Student: The target is bile acid 7-alpha dehydratase from Lachnospiraceae: MNIPADKQIMDLAKEVLTFAGHDYTPEQLKEIPKILATKNKYWWCVDMQLWDMMPEVYVEPFTFYSNGHKVPVKDIADQVKRASTVCDDSMVPIHMGHNPIVQFTGEKTARVLTRLNDYHTYNDDDSTYEGWGFYVDDFVKCEDDVWRIRTLRLTYRKILGALRTQG

The starting minibinder is: MEDFDLDDPEDRRRYEKAFRRRLKQRIEDEYLRISRQINELDEDDPEYERKAMMLEQLMLLWHRAYHGRELDEIEEQFEELARQ

The two are predicted to dock like this:
């Protein structure tokens, strides 16, 4: 499946590419590993199916955009329930994030562009599917000094089924 | 479909593969159709949330049709969504 990227996510990705990475302050450099730790924790929670931990990566009010549309999730608990339904225990999900770019959009706000390649293997026949895309996420530094995801924006550009059938 | 001898294991396997491929394509075509429609809507449009829920359900069905063993059930659910 080829999914056209919407104008909003493309414009936000171009903004990150235009303004990030040229003149970070020493304080900003200290924050980048913290931001990326939360983003990596998000992928590990999905891949290890750590649904009790996954709420820790988000902050309310939370918004999710998937493939050019706002997903009608009510809150963080609803988002975690959705994730656990999509990546249930019939499969092994593997999400590989690459090439992060961090744009600080304020003292306690940042926008992060990450490349995604994901891979899913079903337990009963080793059949697979994979996706290729990217995230443009908004992060907020919370009162406990933890960066959390305020807006998750994921778009796939390509979703491939059947990399391997048992033959 | 009548070109397959479903008592022959090889023909049954080929029939199921062809049915699966066709069902996935039908789901994909509907997903892309609704995706183009929602791109023309403001988020406050009364139809936006309904179409967003359809896209979420269609993507789930597309993944299930890729791997699922209950293709007739998946087809019935797809056809119900497509009538909306």
């Amino acid at each position: 499946m080829n999914i056209p990227a919407d104008k909003q996510i493309m414009d936000l990705a171009k903004e990150v590419l235009t303004f990030a990475g040229h003149d970070y302050t020493p304080e900003q450099l200290k924050e980048i590993p913290k931001i990326l730790a939360t983003k990596n924790k998000y992928w590990w929670c999905v891949d290890m199916q750590l649904w009790d931990m996954m709420p820790e990566v988000y902050v309310e009010p939370f918004t999710f955009y998937s493939n050019g549309h706002k997903v009608p999730v009510k809150d963080i608990a609803d988002q975690v329930k959705r994730a656990s339904t999509v990546c249930d225990d019939s499969m092994v999900p593997i999400h590989m994030g690459h090439n992060p770019i961090v744009q600080f959009t304020g003292e306690k706000t940042a926008r992060v562009l990450t490349r995604l390649n994901d891979y899913h293997t079903y337990n009963d026949d080793d059949s697979t599917y994979e996706g290729w895309g990217f995230y443009v996420d908004d992060f907020v530094k919370c009162e406990d000094d933890v960066w959390r995801i305020r807006t998750l924006r994921l778009t796939y550009r390509k979703i491939l089924g059947a990399l391997r059938t048992q033959g | 479909m009548e070109d397959f001898d479903l008592d022959d294991p090889e023909d049954r396997r080929r029939y199921e593969k062809a049915f699966r491929r066709r069902l996935k394509q039908r789901i994909e075509d509907e997903y892309l159709r609704i995706s183009r429609q929602i791109n023309e809507l403001d988020e406050d449009d009364p139809e936006y949330e309904r179409k967003a829920m359809m896209l979420e359900q269609l993507m789930l069905l597309w993944h299930r049709a890729y791997h699922g063993r209950e293709l007739d059930e998946i087809e019935e659910q797809f056809e119900e969504l497509a009538r909306q």

Tutor: All structures and binding outcomes here are computer predictions, not measurements.

Student: What does Glu16Leu do in the binder's first helix?

Tutor: Predicted affinity rises, making this the best design so far. The glutamate has no steady partner, whereas leucine rests against target Gly167. Binder Arg20 and Lys24 also gain contacts with target Arg164 and Leu163, respectively. A nonpolar side chain may help settle the target's tail against this helix, despite bringing two arginines together.

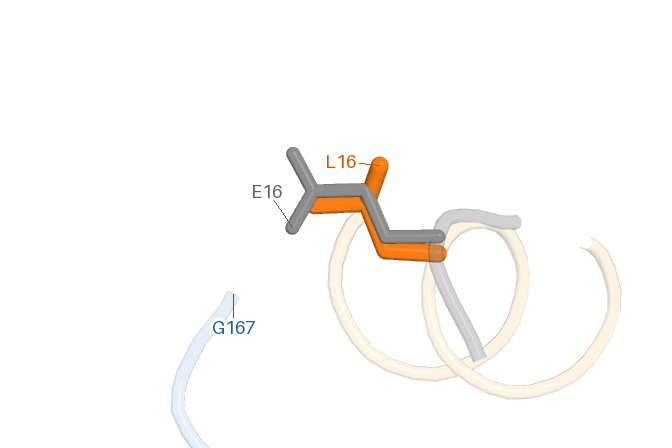
Glu16Leu beside target Gly167, with the old side chain gray, the new one orange and the target blue. In every panel, a dashed line is a polar contact in that particular model; the description keeps to bonds found in a majority of the models.

Student: And His63Ile/Tyr66Arg, in the second helix?

Tutor: The pair is predicted to be neutral and is not kept. Isoleucine meets target Tyr129 as histidine does. Binder Tyr66 lies along target residues 160 to 164, while arginine turns to target Tyr122 and Ser127 and forms salt bridges with Asp124 and Asp125. Binder Arg20 and Lys24 lose their tail contacts, so gains and losses may cancel.

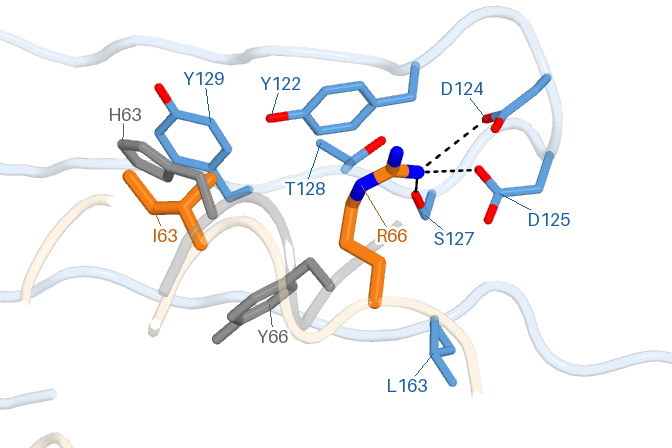
His63Ile/Tyr66Arg with target Tyr122, Asp124, Asp125, Ser127 and Tyr129.

Student: What about Glu70Pro, in the loop after that helix?

Tutor: Predicted binding is weaker, so glutamate stays. Neither residue steadily touches the target. Binder Tyr66 gains a hydrogen bond to target Ser127, but Arg20 and Lys24 release the target's tail. Proline's rigid backbone may shift the interface indirectly.

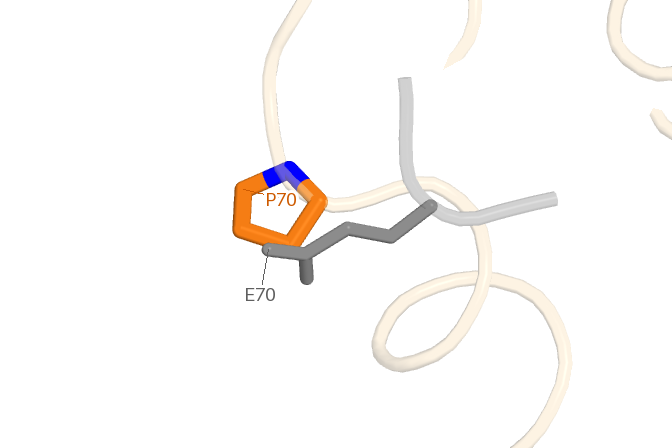
Glu70Pro, with no target residue close enough to draw.

Student: How does Tyr31Arg/Glu56Ile fare?

Tutor: It is computed to be strongly unfavorable. In the best design so far, Tyr31 touches target Met1 and hydrogen-bonds to Asn67, while binder Glu56 hydrogen-bonds to target His69 and touches Val71. Isoleucine's side chain cannot make that bond, but the mutant has no reliable placement, and either mutation could be responsible.

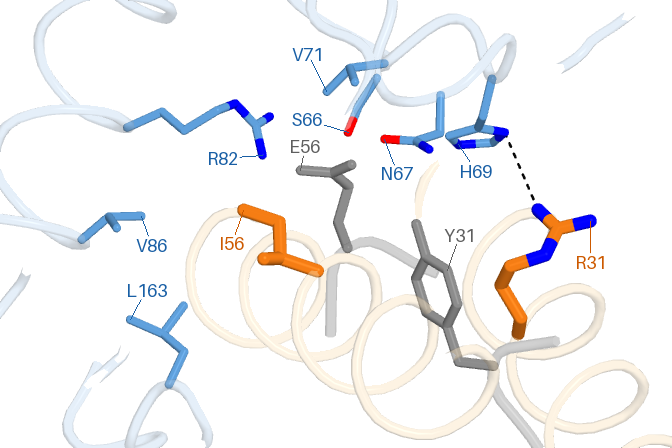
Tyr31Arg/Glu56Ile with target Asn67, His69, Val71 and Arg82.

Student: And Tyr48Leu/Glu56Asp, which keeps the charge?

Tutor: Predicted affinity falls sharply, again without a trustworthy pose. Binder Tyr48, in the second helix, lies against target His69 and Lys70 and hydrogen-bonds to the latter's backbone. Leucine lacks its ring and hydroxyl, and aspartate may be too short to reach His69. Their effects cannot be separated.

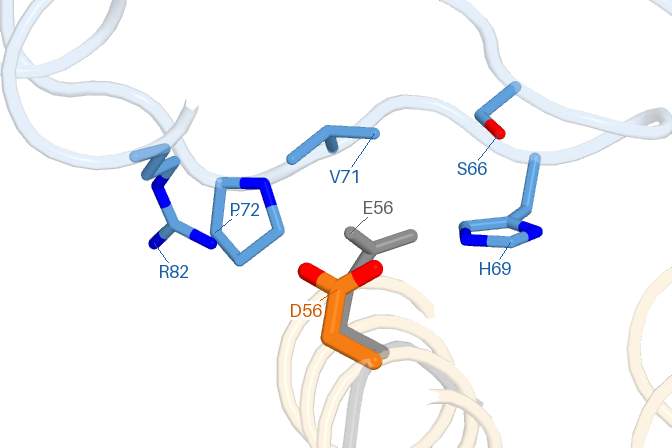
Glu56Asp laid onto the earlier pose, near target His69, Val71 and Arg82.

Student: What happens with Glu43Gln/Trp62Phe?

Tutor: This mutant is far inferior by the score. Glu43, in the loop between the helices, hydrogen-bonds to target Tyr65 and contacts Lys70; glutamine only grazes them. Phenylalanine keeps tryptophan's contacts with target Met1 and Ile159 but misses Tyr129, and binder Arg20 and Lys24 lose the target's tail. Even conservative substitutions can apparently loosen the fit.

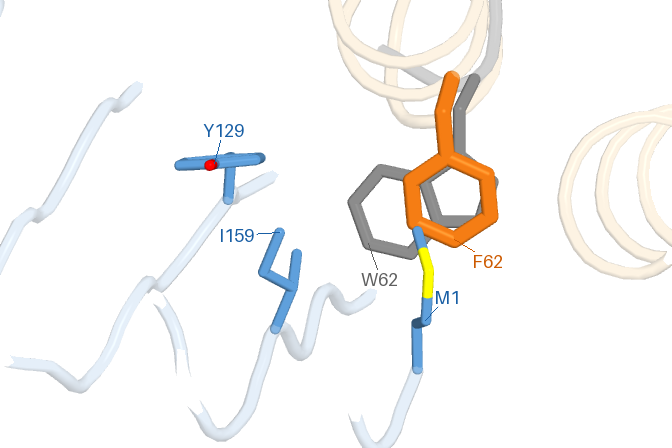
Trp62Phe with target Met1, Tyr129 and Ile159.

Student: What of Lys17Ile/Asn39Lys, both in the first helix?

Tutor: Predicted binding is stronger, and both are carried forward. Isoleucine settles against target Thr165, where lysine has no steady contact. Position 39 goes from brushing target Gly68 to brushing Ala5 and Asp6. Added packing on the tail seems the likelier cause, though neither mutation appears alone.

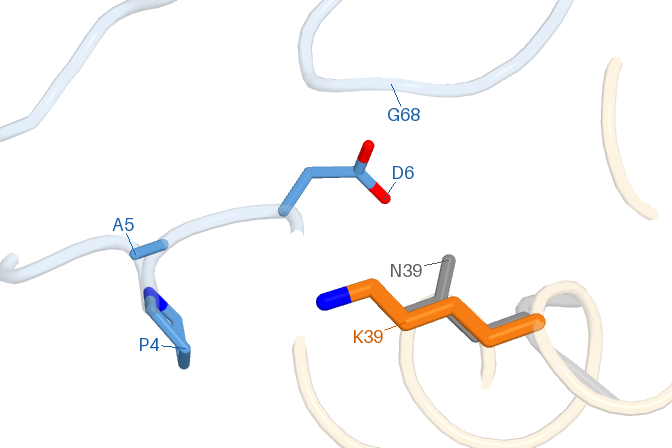
Asn39Lys with target Pro4, Ala5, Asp6 and Gly68.

Student: And Arg13Lys/Glu28Ile, in the same helix?

Tutor: They are predicted to be deleterious. Lysine contacts target Thr165 more fully than arginine, and isoleucine retains glutamate's contact with target Met1. Other contacts appear at target Gln166 and Pro4, but binder Tyr31 and Met59 both lose Met1, and Met59 also loses target Ile159. That lost hydrophobic packing may outweigh the gains.

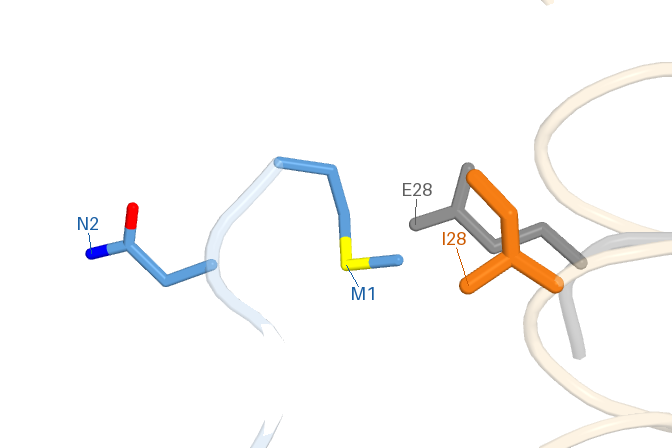
Glu28Ile with target Met1 and Asn2.

Student: How about Leu60Trp/Tyr66Arg?

Tutor: This pair is computed to be favorable and joins the best design so far. Tryptophan, like leucine, only skims the target near Val86. Arg66 now stays along the stretch tyrosine occupies, keeping the backbone bond to target Arg164 and adding hydrogen bonds to the backbones of Thr128, Gly161 and Ala162. Binder Arg13 also bonds to the backbone of target Thr165. Arginine's several donors suit exposed carbonyls, but its neutral result alongside His63Ile suggests that context matters, or that tryptophan contributes.

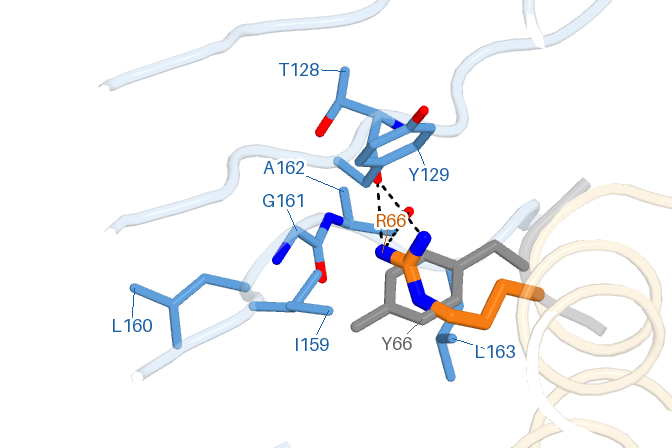
Tyr66Arg with target Thr128, Gly161, Ala162 and Leu163.

Student: What does Met53Glu/Glu70Pro do?

Tutor: Predicted binding is much weaker. Glutamate, in the second helix, keeps methionine's contact with target Pro72 and adds a salt bridge to Arg82. Position 70 still has no steady partner, yet binder Arg13 and Ile17 lose target Thr165. Proline is suspect, given its earlier result alone.

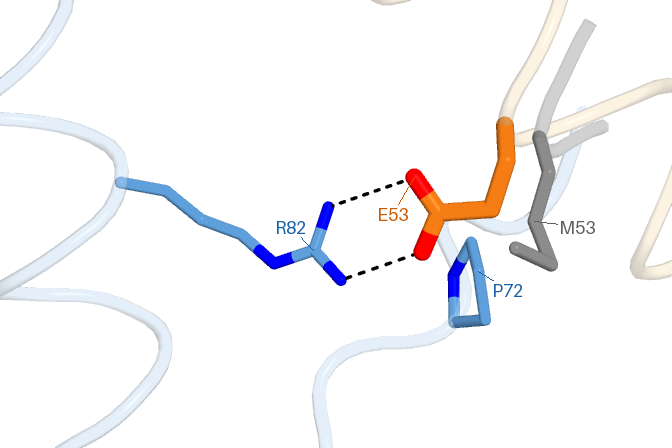
Met53Glu with target Pro72 and Arg82.

Student: And Met59Ser/His63Val?

Tutor: Predicted affinity falls. Serine gives up methionine's packing against target Met1 and Ile159, and valine trades histidine's contact with target Tyr129 for a glancing one with Tyr122. Binder Glu56 also loses its hydrogen bond to target His69. The smaller side chains probably leave this surface underfilled.

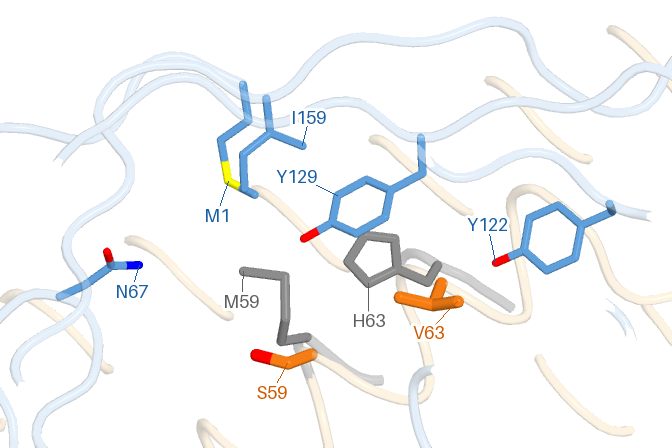
Met59Ser/His63Val with target Met1, Tyr122, Tyr129 and Ile159.

Student: What about Glu43Val/His67Tyr?

Tutor: It is predicted to be highly deleterious, and no dependable pose emerges. Valine cannot replace glutamate's hydrogen bond to target Tyr65. Binder His67 both touches and hydrogen-bonds to target Tyr122, where a larger ring may not fit. Both mutants that replace Glu43 fare very poorly, though each carries another mutation.

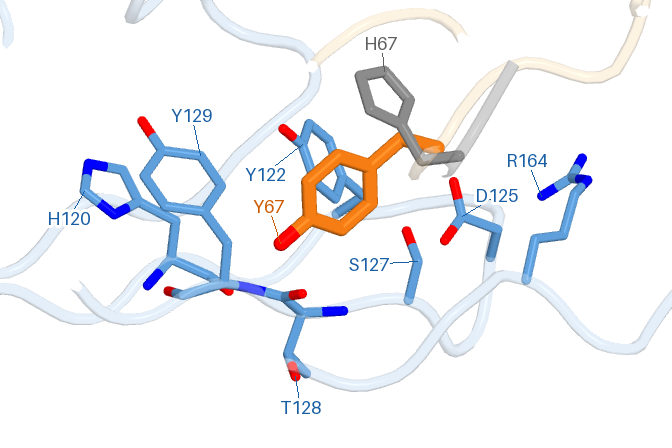
His67Tyr laid onto the earlier pose, near target Tyr122, Ser127 and Tyr129.

Student: And Met53Glu alone?

Tutor: Predicted affinity is about unchanged, so methionine stays. Contact with target Pro72 persists, and Glu53 gains a salt bridge to target Arg82 while binder Glu56 loses its own, apparently an even exchange. This points to proline, alone or in combination, as the source of the loss in Met53Glu/Glu70Pro.

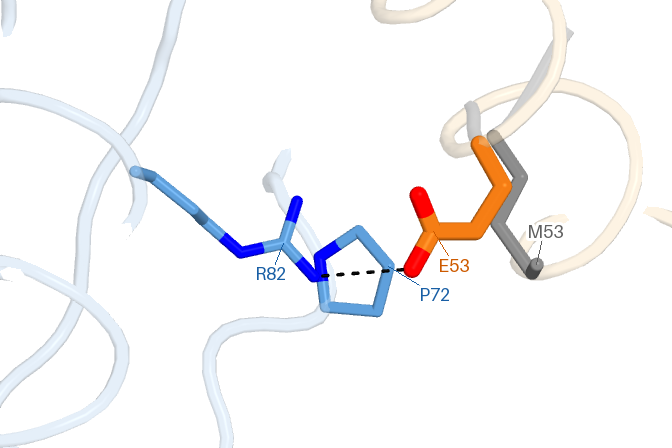
Met53Glu beside target Pro72 and Arg82.

Student: How does Arg13Ala/Gln25Glu compare?

Tutor: It is inferior by the score. Alanine removes arginine's hydrogen bond to the backbone of target Thr165, while position 25 has no lasting contact either way. The missing bond is a plausible cause, although the added negative charge could also matter.

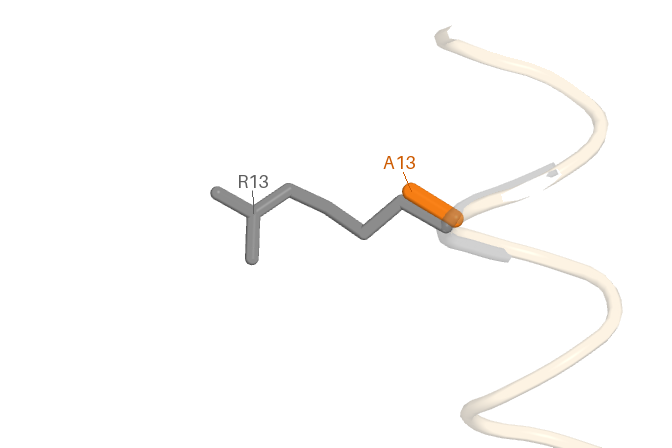
Arg13Ala, with the old binder laid onto the new pose and no target residue close enough to draw.

Student: And Glu28Tyr/Ala52Tyr?

Tutor: Predicted affinity falls steeply, and the binder cannot be placed with confidence. Glu28 normally lies against target Met1, and Ala52, in the second helix, sits just within reach of target His69, Lys70 and Pro72. A bulky ring might crowd that loop, but no contacts are available to confirm it.

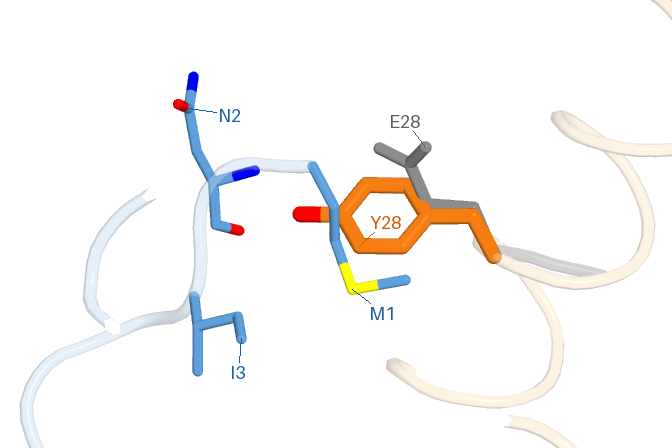
Glu28Tyr laid onto the earlier pose, near target Met1, Asn2 and Ile3.

Student: Which design is best overall?

Tutor: The one carrying Glu16Leu/Lys17Ile/Asn39Lys/Leu60Trp/Tyr66Arg, with a confidently modelled interface and far stronger predicted binding than the start: MEDFDLDDPEDRRRYLIAFRRRLKQRIEDEYLRISRQIKELDEDDPEYERKAMMLEQLMWLWHRARHGRELDEIEEQFEELARQ

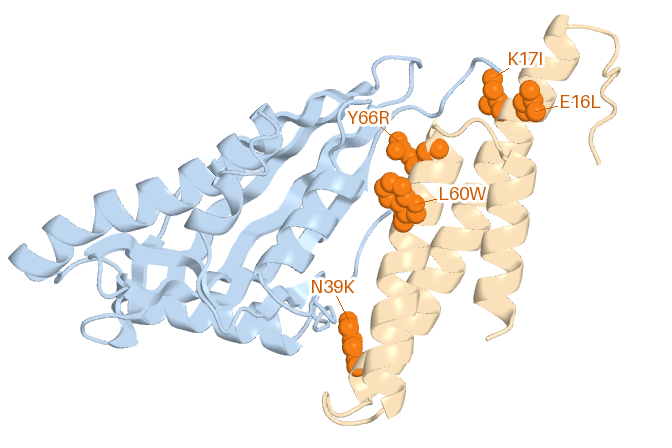
The final complex, with the target pale blue, the binder pale orange and side chains that differ from the start as orange spheres.

Student: So what does this target want from a binder?

Tutor: The predictions favor holding the target's C-terminal tail, with nonpolar side chains at binder positions 16 and 17 and arginines at 13 and 66 bonding to its backbone. Of these, only Leu16 shows its benefit in isolation.

They also favor keeping large hydrophobic residues at binder positions 31, 59 and 62 around target Met1 and Ile159, and histidines at 63 and 67 against target Tyr129 and Tyr122. Binder Glu43, Tyr48 and Glu56 supply hydrogen bonds to target Tyr65, Lys70 and His69, respectively, though their importance is inferred from paired mutations.

They argue against proline at binder position 70, shrinking 59 and 63 together, and placing tyrosines at both 28 and 52. A new salt bridge appears to offer little when it displaces an existing contact.